# Side-chain swaps in a minibinder for a universal stress protein

The target was a universal stress protein from Aquificota.

Target sequence: MELRRIVVCVDFSAITPKVLDWAGEEAKRFGAKVELVHVLEETMPRLAQEMLDLHTLYDKLKEVTVKKLDELKEEIEGKFGIEAETKILNGEPFDAILDYLEETKPDLVMVGAHGKKGVRRILLGSVSEKVARKSPVNVAIVKY

Starting minibinder: MTLAELLAEAARISDSFEAYERDNGSTAFALESDDGRLVLYIRGEIDESSLALLDSYIRYFRENR

Backbone model:
Amino acid sequence: MELRRIVVCVDFSAITPKVLDWAGEEAKRFGAKVELVHVLEETMPRLAQEMLDLHTLYDKLKEVTVKKLDELKEEIEGKFGIEAETKILNGEPFDAILDYLEETKPDLVMVGAHGKKGVRRILLGSVSEKVARKSPVNVAIVKY
Amino acid sequence: MTLAELLAEAARISDSFEAYERDNGSTAFALESDDGRLVLYIRGEIDESSLALLDSYIRYFRENR
Repeated sequence: MELRRIVVCVDFSAITPKVLDWAGEEAKRFGAKVELVHVLEETMPRLAQEMLDLHTLYDKLKEVTVKKLDELKEEIEGKFGIEAETKILNGEPFDAILDYLEETKPDLVMVGAHGKKGVRRILLGSVSEKVARKSPVNVAIVKY
Repeated sequence: MTLAELLAEAARISDSFEAYERDNGSTAFALESDDGRLVLYIRGEIDESSLALLDSYIRYFRENR
């Protein structure tokens, strides 16, 4: 039985720490590498678009996101003694995640979700619900 | 444990074991922990990673009852 690569979708929400704990425990158990993935959406507030250079704003947002991901990476590497990497994708979250999973074919993708108990009680239309329906790889959903 | 044994044990300990058809036509299996905090969606083409996930689910269940 093997898990070698685990992709974790990070949205920096309240459930992110729980998703990371699950990923870290599984990675430690199987000697897997963890990849923390965040999708940077390209949609900007209209006012910001009109007042700022979009390239400058995206560069600053990306810089902040890289730092936040690196902090999480270091935290789980230290807590669980595992190897982790970070990746930023661009675009619409579901499409970007799905394309990435098709391209890289990890053994598992982990996502967080909000929802009541029940395998069919994940919030309808959420990224995690869509990933569960269409993912080419195994999915673990950590619910809050 | 074999695949059949892992699936049978996972189905025995889970109240929410279901088979379903994904949008791409493949069959998948869904498992939910008793506390409702973990849901696994396992592909119909079961491989070594699927076996590892089933084993992990069974261990989680036993440790968090």

All structures, and all verdicts on whether a swap strengthened, weakened or maintained binding, were computed rather than measured.

## The strand pairing

The first mutant combined S16N, Y41V and S49N and was inferior by the score, so the starting sequence remained the working design. Binder Y41, in strand 3, had paired backbones with target V139 and rested against I122, A132 and I141, while binder S49 had hydrogen-bonded to target N138. The mutant could not be placed reliably, and no single swap could be blamed.

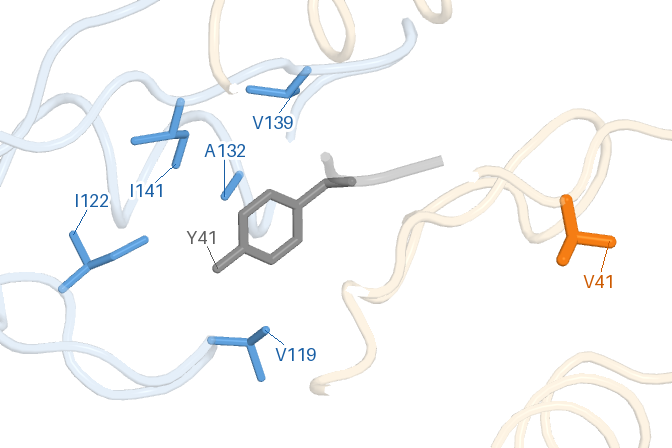
Y41V, overlaid on the earlier pose, is shown near target V119, I122, A132, V139 and I141, with the old side chain gray, the new orange and the target blue. These views use one predicted model apiece and draw its polar contacts as dashes; the discussion ignores those that don't recur across predictions.

Together, L6F, L31M and L40W were predicted to be deleterious and were dropped. Binder L6 (helix 1) and L31 (strand 2) had only grazed the target, whereas L40 (strand 3) lay against target A140. Tryptophan may have been too bulky there, but again no dependable pose emerged.

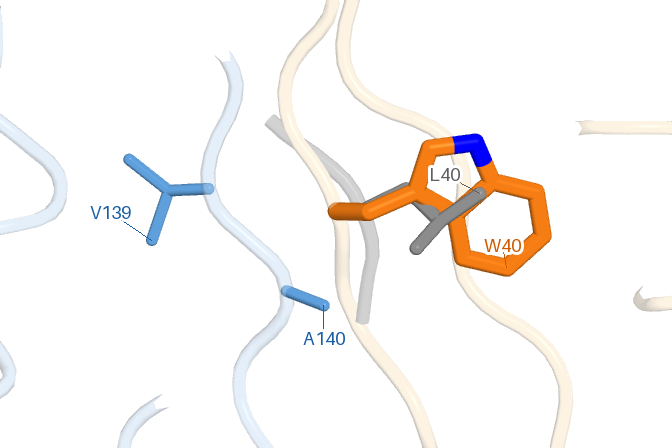
L40W is shown with target V139 and A140.

With V39E, in strand 3, the modelled interface improved, and this mutant became the working design. Valine had touched target V119 and K143. Glutamate gave up V119 but kept the backbone hydrogen bond to target I141 and formed a salt bridge with K143, suggesting that a complementary charge suited this site better than a small hydrophobic group.

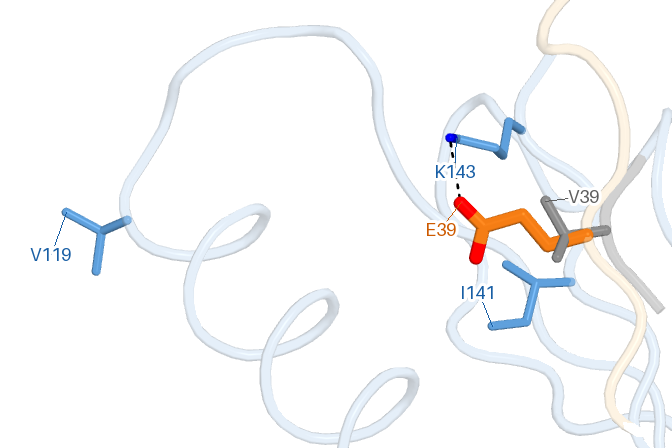
V39E is shown with target V119, I141 and K143.

## The helical face and the loop around target P136

S56H, in helix 2, was predicted to be neutral and was not kept. Like serine, histidine hydrogen-bonded to target E26 and R29, and its ring added packing against R29 and F30. Losses elsewhere, including the bond from binder S49 to target N138, may have offset this.

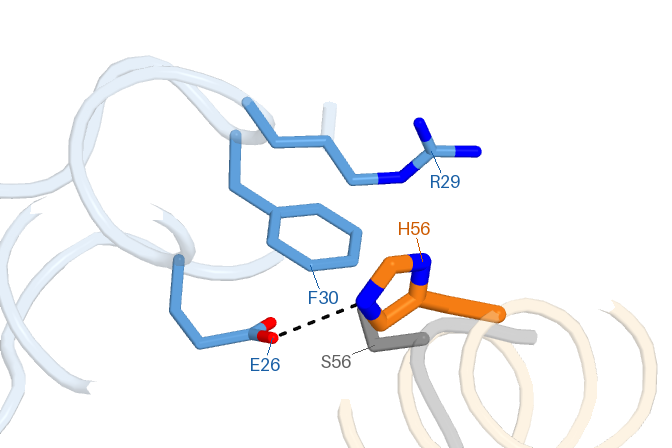
S56H is shown with target E26, R29 and F30.

The strand 3 swap R43N was computed to be favorable and was carried forward. Arginine had lain along target P136 and V137, hydrogen-bonding to the P136 backbone. Asparagine shed that packing but bonded to the backbones of both S135 and P136. A short amide probably fitted this loop well, although the binder also shifted, rearranging other contacts.

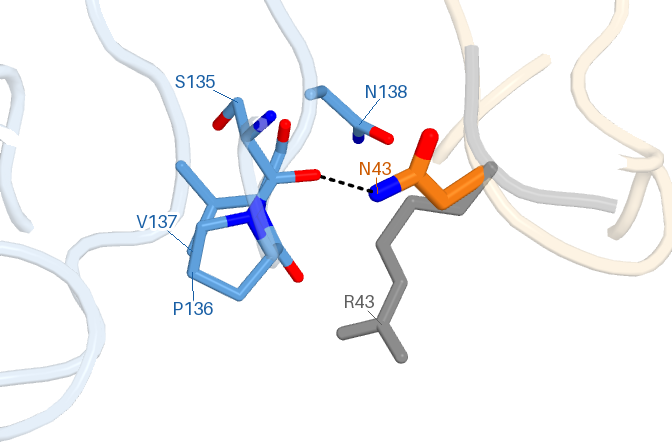
R43N is shown with target S135, P136, V137 and N138.

R22Q, in strand 1, left the score essentially unchanged and was set aside. Glutamine reproduced arginine's hydrogen bond to the backbone of target A132, so the positive charge appeared dispensable.

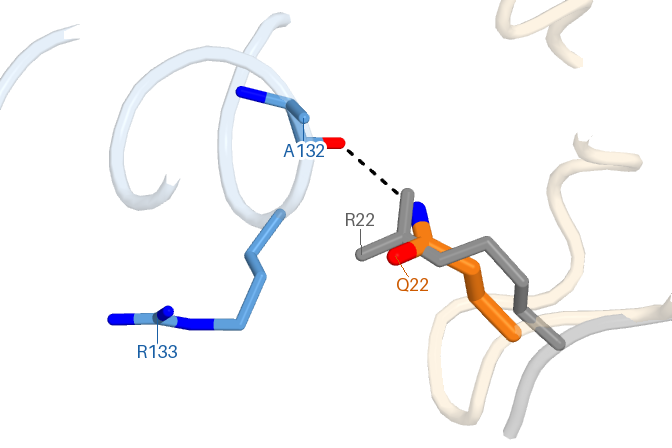
R22Q is shown with target A132 and R133.

When D35M, I42L and Y60F were introduced, the modelled interface deteriorated, and none was retained. In helix 2, binder F60 still met target W22 and E25 but lacked the hydroxyl that had bonded to D21. Binder M35, in a loop, made a backbone hydrogen bond to target K18, and binder L42 pressed more closely on target N138. The missing hydroxyl was only one possible cause.

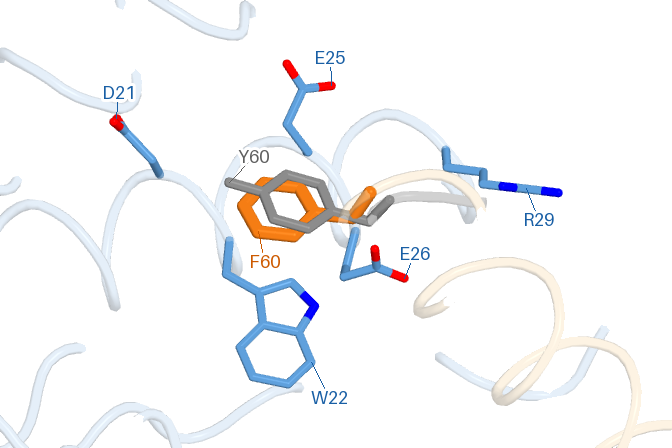
Y60F is shown with target D21, W22, E25, E26 and R29.

## Side chains along strand 3

The mutant carrying R22N, L40F and Y41H was far inferior by the score and was discarded. Binder N22, shorter than arginine or glutamine, lost the hydrogen bond to target A132. Binder F40, like the leucine before it, only brushed the target, while H41 preserved tyrosine's contacts with target A132, V139 and I141. Lost reach at position 22 was a plausible culprit, but it was not isolated.

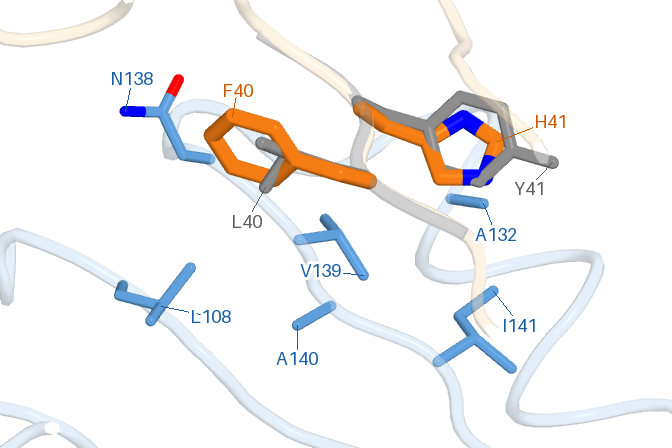
Y41H and L40F are shown with target L108, A132 and N138 through I141.

L38H was predicted to be beneficial and joined the working design. Histidine lay against target W22 and V142 just as leucine had, and a salt bridge appeared between binder D35 and target K18. A flat, polar ring may suit the neighboring tryptophan, though the unchanged local contacts did not explain the gain.

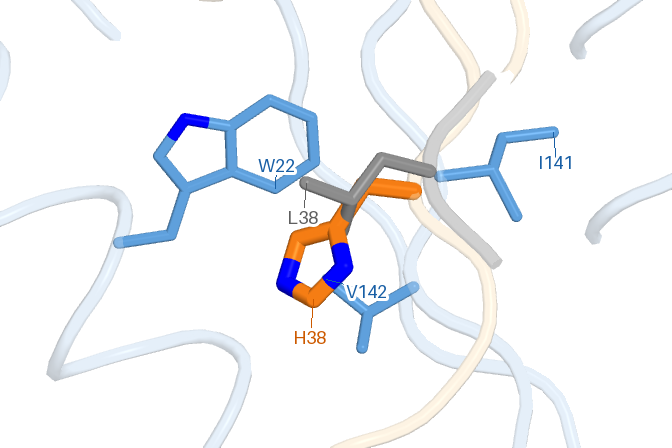
L38H is shown with target W22, I141 and V142.

Y41K was computed to be strongly unfavorable and was rejected. Lysine maintained the backbone pairing and still touched target I141, but no longer covered A132 and V139. A flexible, charged chain was presumably a poor substitute for a ring on this hydrophobic patch.

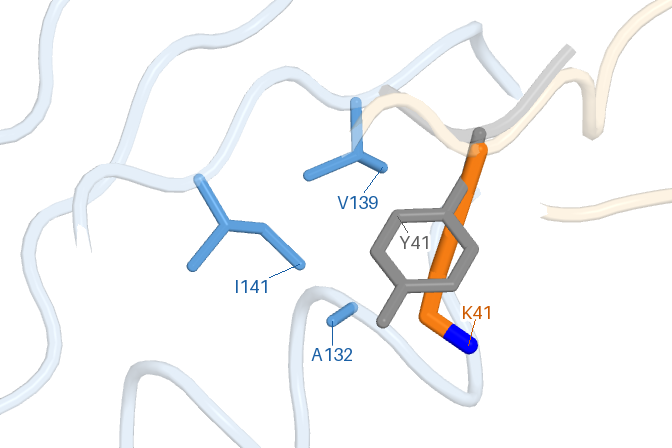
Y41K is shown with target A132, V139 and I141.

## The margins of the interface

With S49L, in helix 2, the modelled interface deteriorated sharply, so serine stayed. The side chain's contact moved from target E2 to L3, and binder L53 likewise left target L108 for L3. The larger residue may have disturbed how the helix was seated in this design.

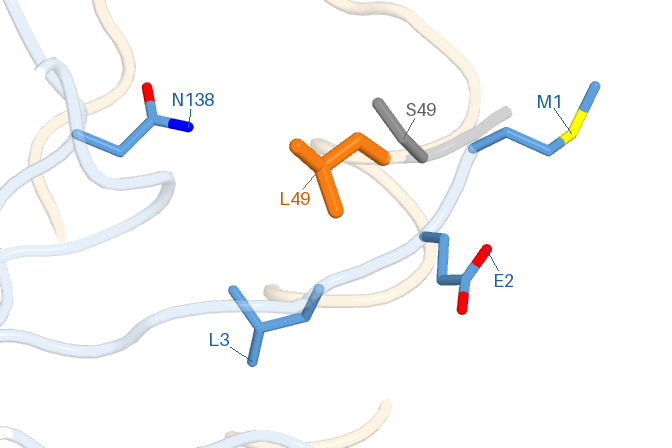
S49L is shown with target M1, E2, L3 and N138.

E32S, in strand 2, was predicted to be highly deleterious and was not adopted. Neither side chain touched the target consistently, so no direct contact accounted for the result. The effect may have been indirect: binder N24 lost its hydrogen bond to target R133, and binder D35 its salt bridge to target K18.

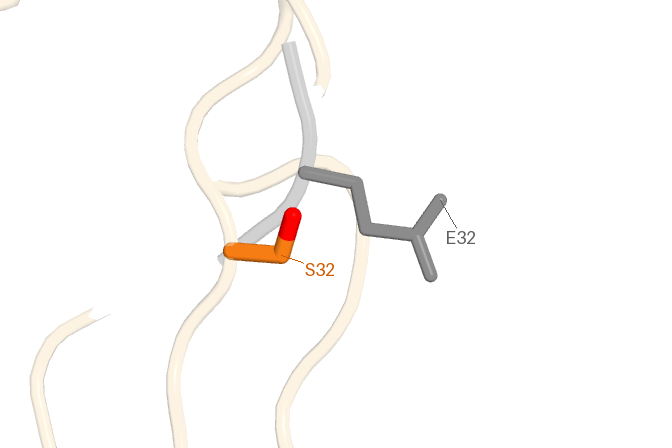
E32S is shown with the old binder overlaid on the new pose and no target residue near enough to draw.

## Around target A132 and R133

Combining R22Q with Y57F and F61V gave a mutant that was superior by the score and became the working design. Binder Q22 kept the hydrogen bond to target A132 while removing a positive charge near target R133. In helix 2, F57 met target W22 as tyrosine had, and position 61 made no lasting contact either way. Reduced repulsion may have helped, but R22Q alone had earlier been neutral, so the credit could not be assigned.

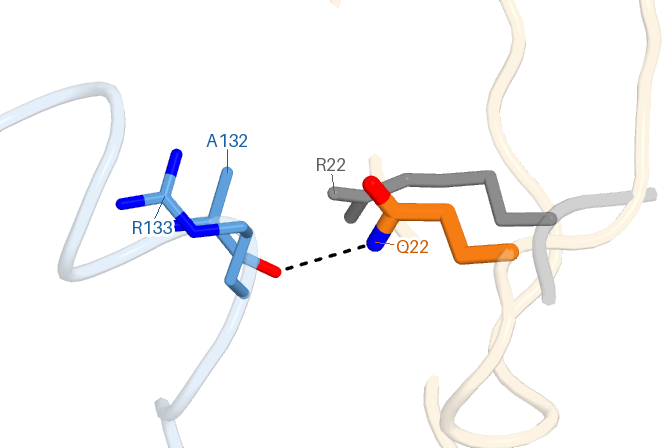
R22Q is shown with target A132 and R133.

The loop swap N24D was computed to be unfavorable and was left out. Asparagine's hydrogen bond to the backbone of target R133 disappeared, as did that from binder Q22 to target A132. The likely reason was that a carboxylate, unlike an amide, cannot donate a hydrogen bond to a backbone carbonyl.

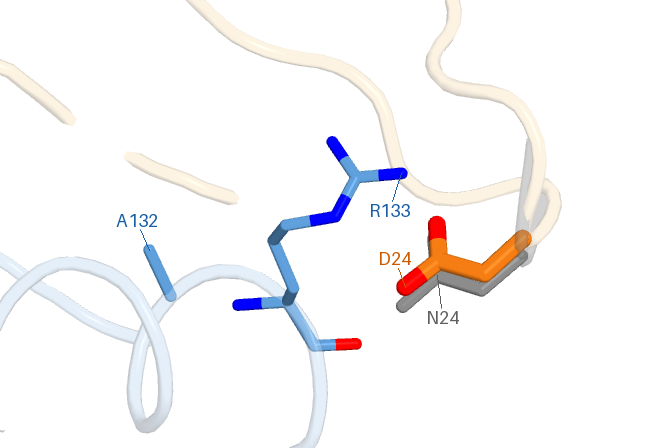
N24D is shown with target A132 and R133.

Y41Q, I42S and A52T together were markedly inferior by the score, and the working design stood. Binder Q41 retained only the backbone pairing with target V139, abandoning the hydrophobic patch. Binder S42 still skimmed target N138, and binder T52 still met target F30. Loss of the ring was the likeliest cause, echoing Y41K, though the other swaps may have contributed.

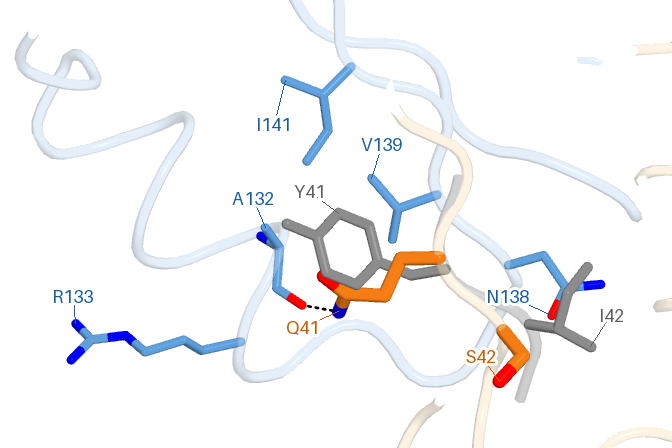
Y41Q and I42S are shown with target A132, R133, N138, V139 and I141.

With D15I, Y41H and S49L, the modelled interface improved, and all three were kept. Binder H41 held tyrosine's contacts with target A132, V139 and I141. At position 49, leucine traded serine's hydrogen bond to target M1 for packing against E2, L3 and D107. Binder loop position 15 had no stable contact before or after. Elsewhere, binder Y20 and Q22 gained hydrogen bonds to the target backbone at A132 and S135, respectively, while binder N24 and D35 lost their bonds. Both Y41H and S49L had appeared in much poorer mutants, S49L by itself, so their effects seemed to depend on the surrounding sequence.

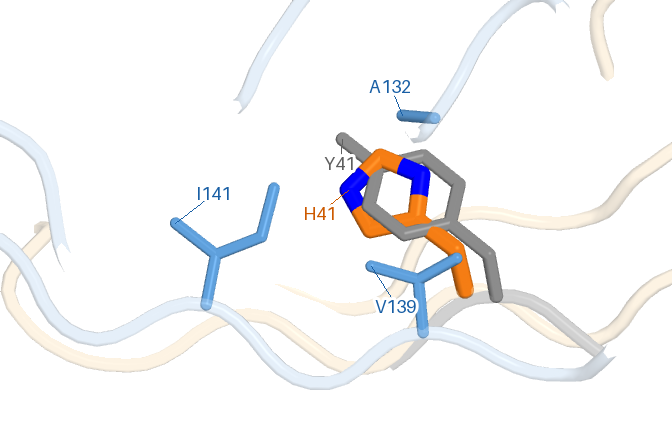
Y41H is shown with target A132, V139 and I141.

## The interface as a whole

This last mutant was the best overall, far superior to the start by the score and with a confidently predicted interface. It carried D15I, R22Q, L38H, V39E, Y41H, R43N, S49L, Y57F and F61V.

Final sequence: MTLAELLAEAARISISFEAYEQDNGSTAFALESDDGRHELHINGEIDELSLALLDSFIRYVRENR

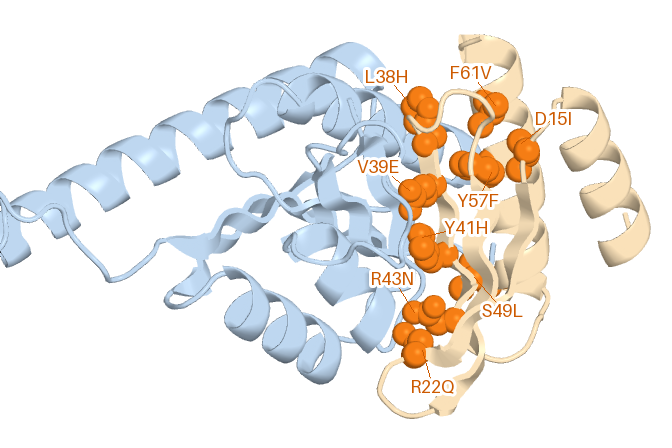
The final complex is shown with the target pale blue, the binder pale orange and the side chains that differ from the start as orange spheres.

The predictions favored a binder whose strand 3 paired with the target backbone at V139, I141 and K143. Along that strand, they preferred histidine at 38 beside target W22, glutamate at 39 opposite target K143, a tyrosine or histidine ring at 41 over the hydrophobic patch, and asparagine at 43 against the target loop. Near target A132 and R133, they favored hydrogen-bond donors with enough reach, such as binder Q22. Helix 2 completed the modelled interface, with aromatic residues at 57 and 60 on target W22, A52 on target F30, and polar D55 and S56 engaging target R29.

The predictions argued against removing the ring at binder position 41, placing an acid at 24, or replacing E32 with serine despite its lack of steady contact. Large aromatics at 40 appeared only in inferior combinations, and leucine at 49 was favored only alongside other swaps.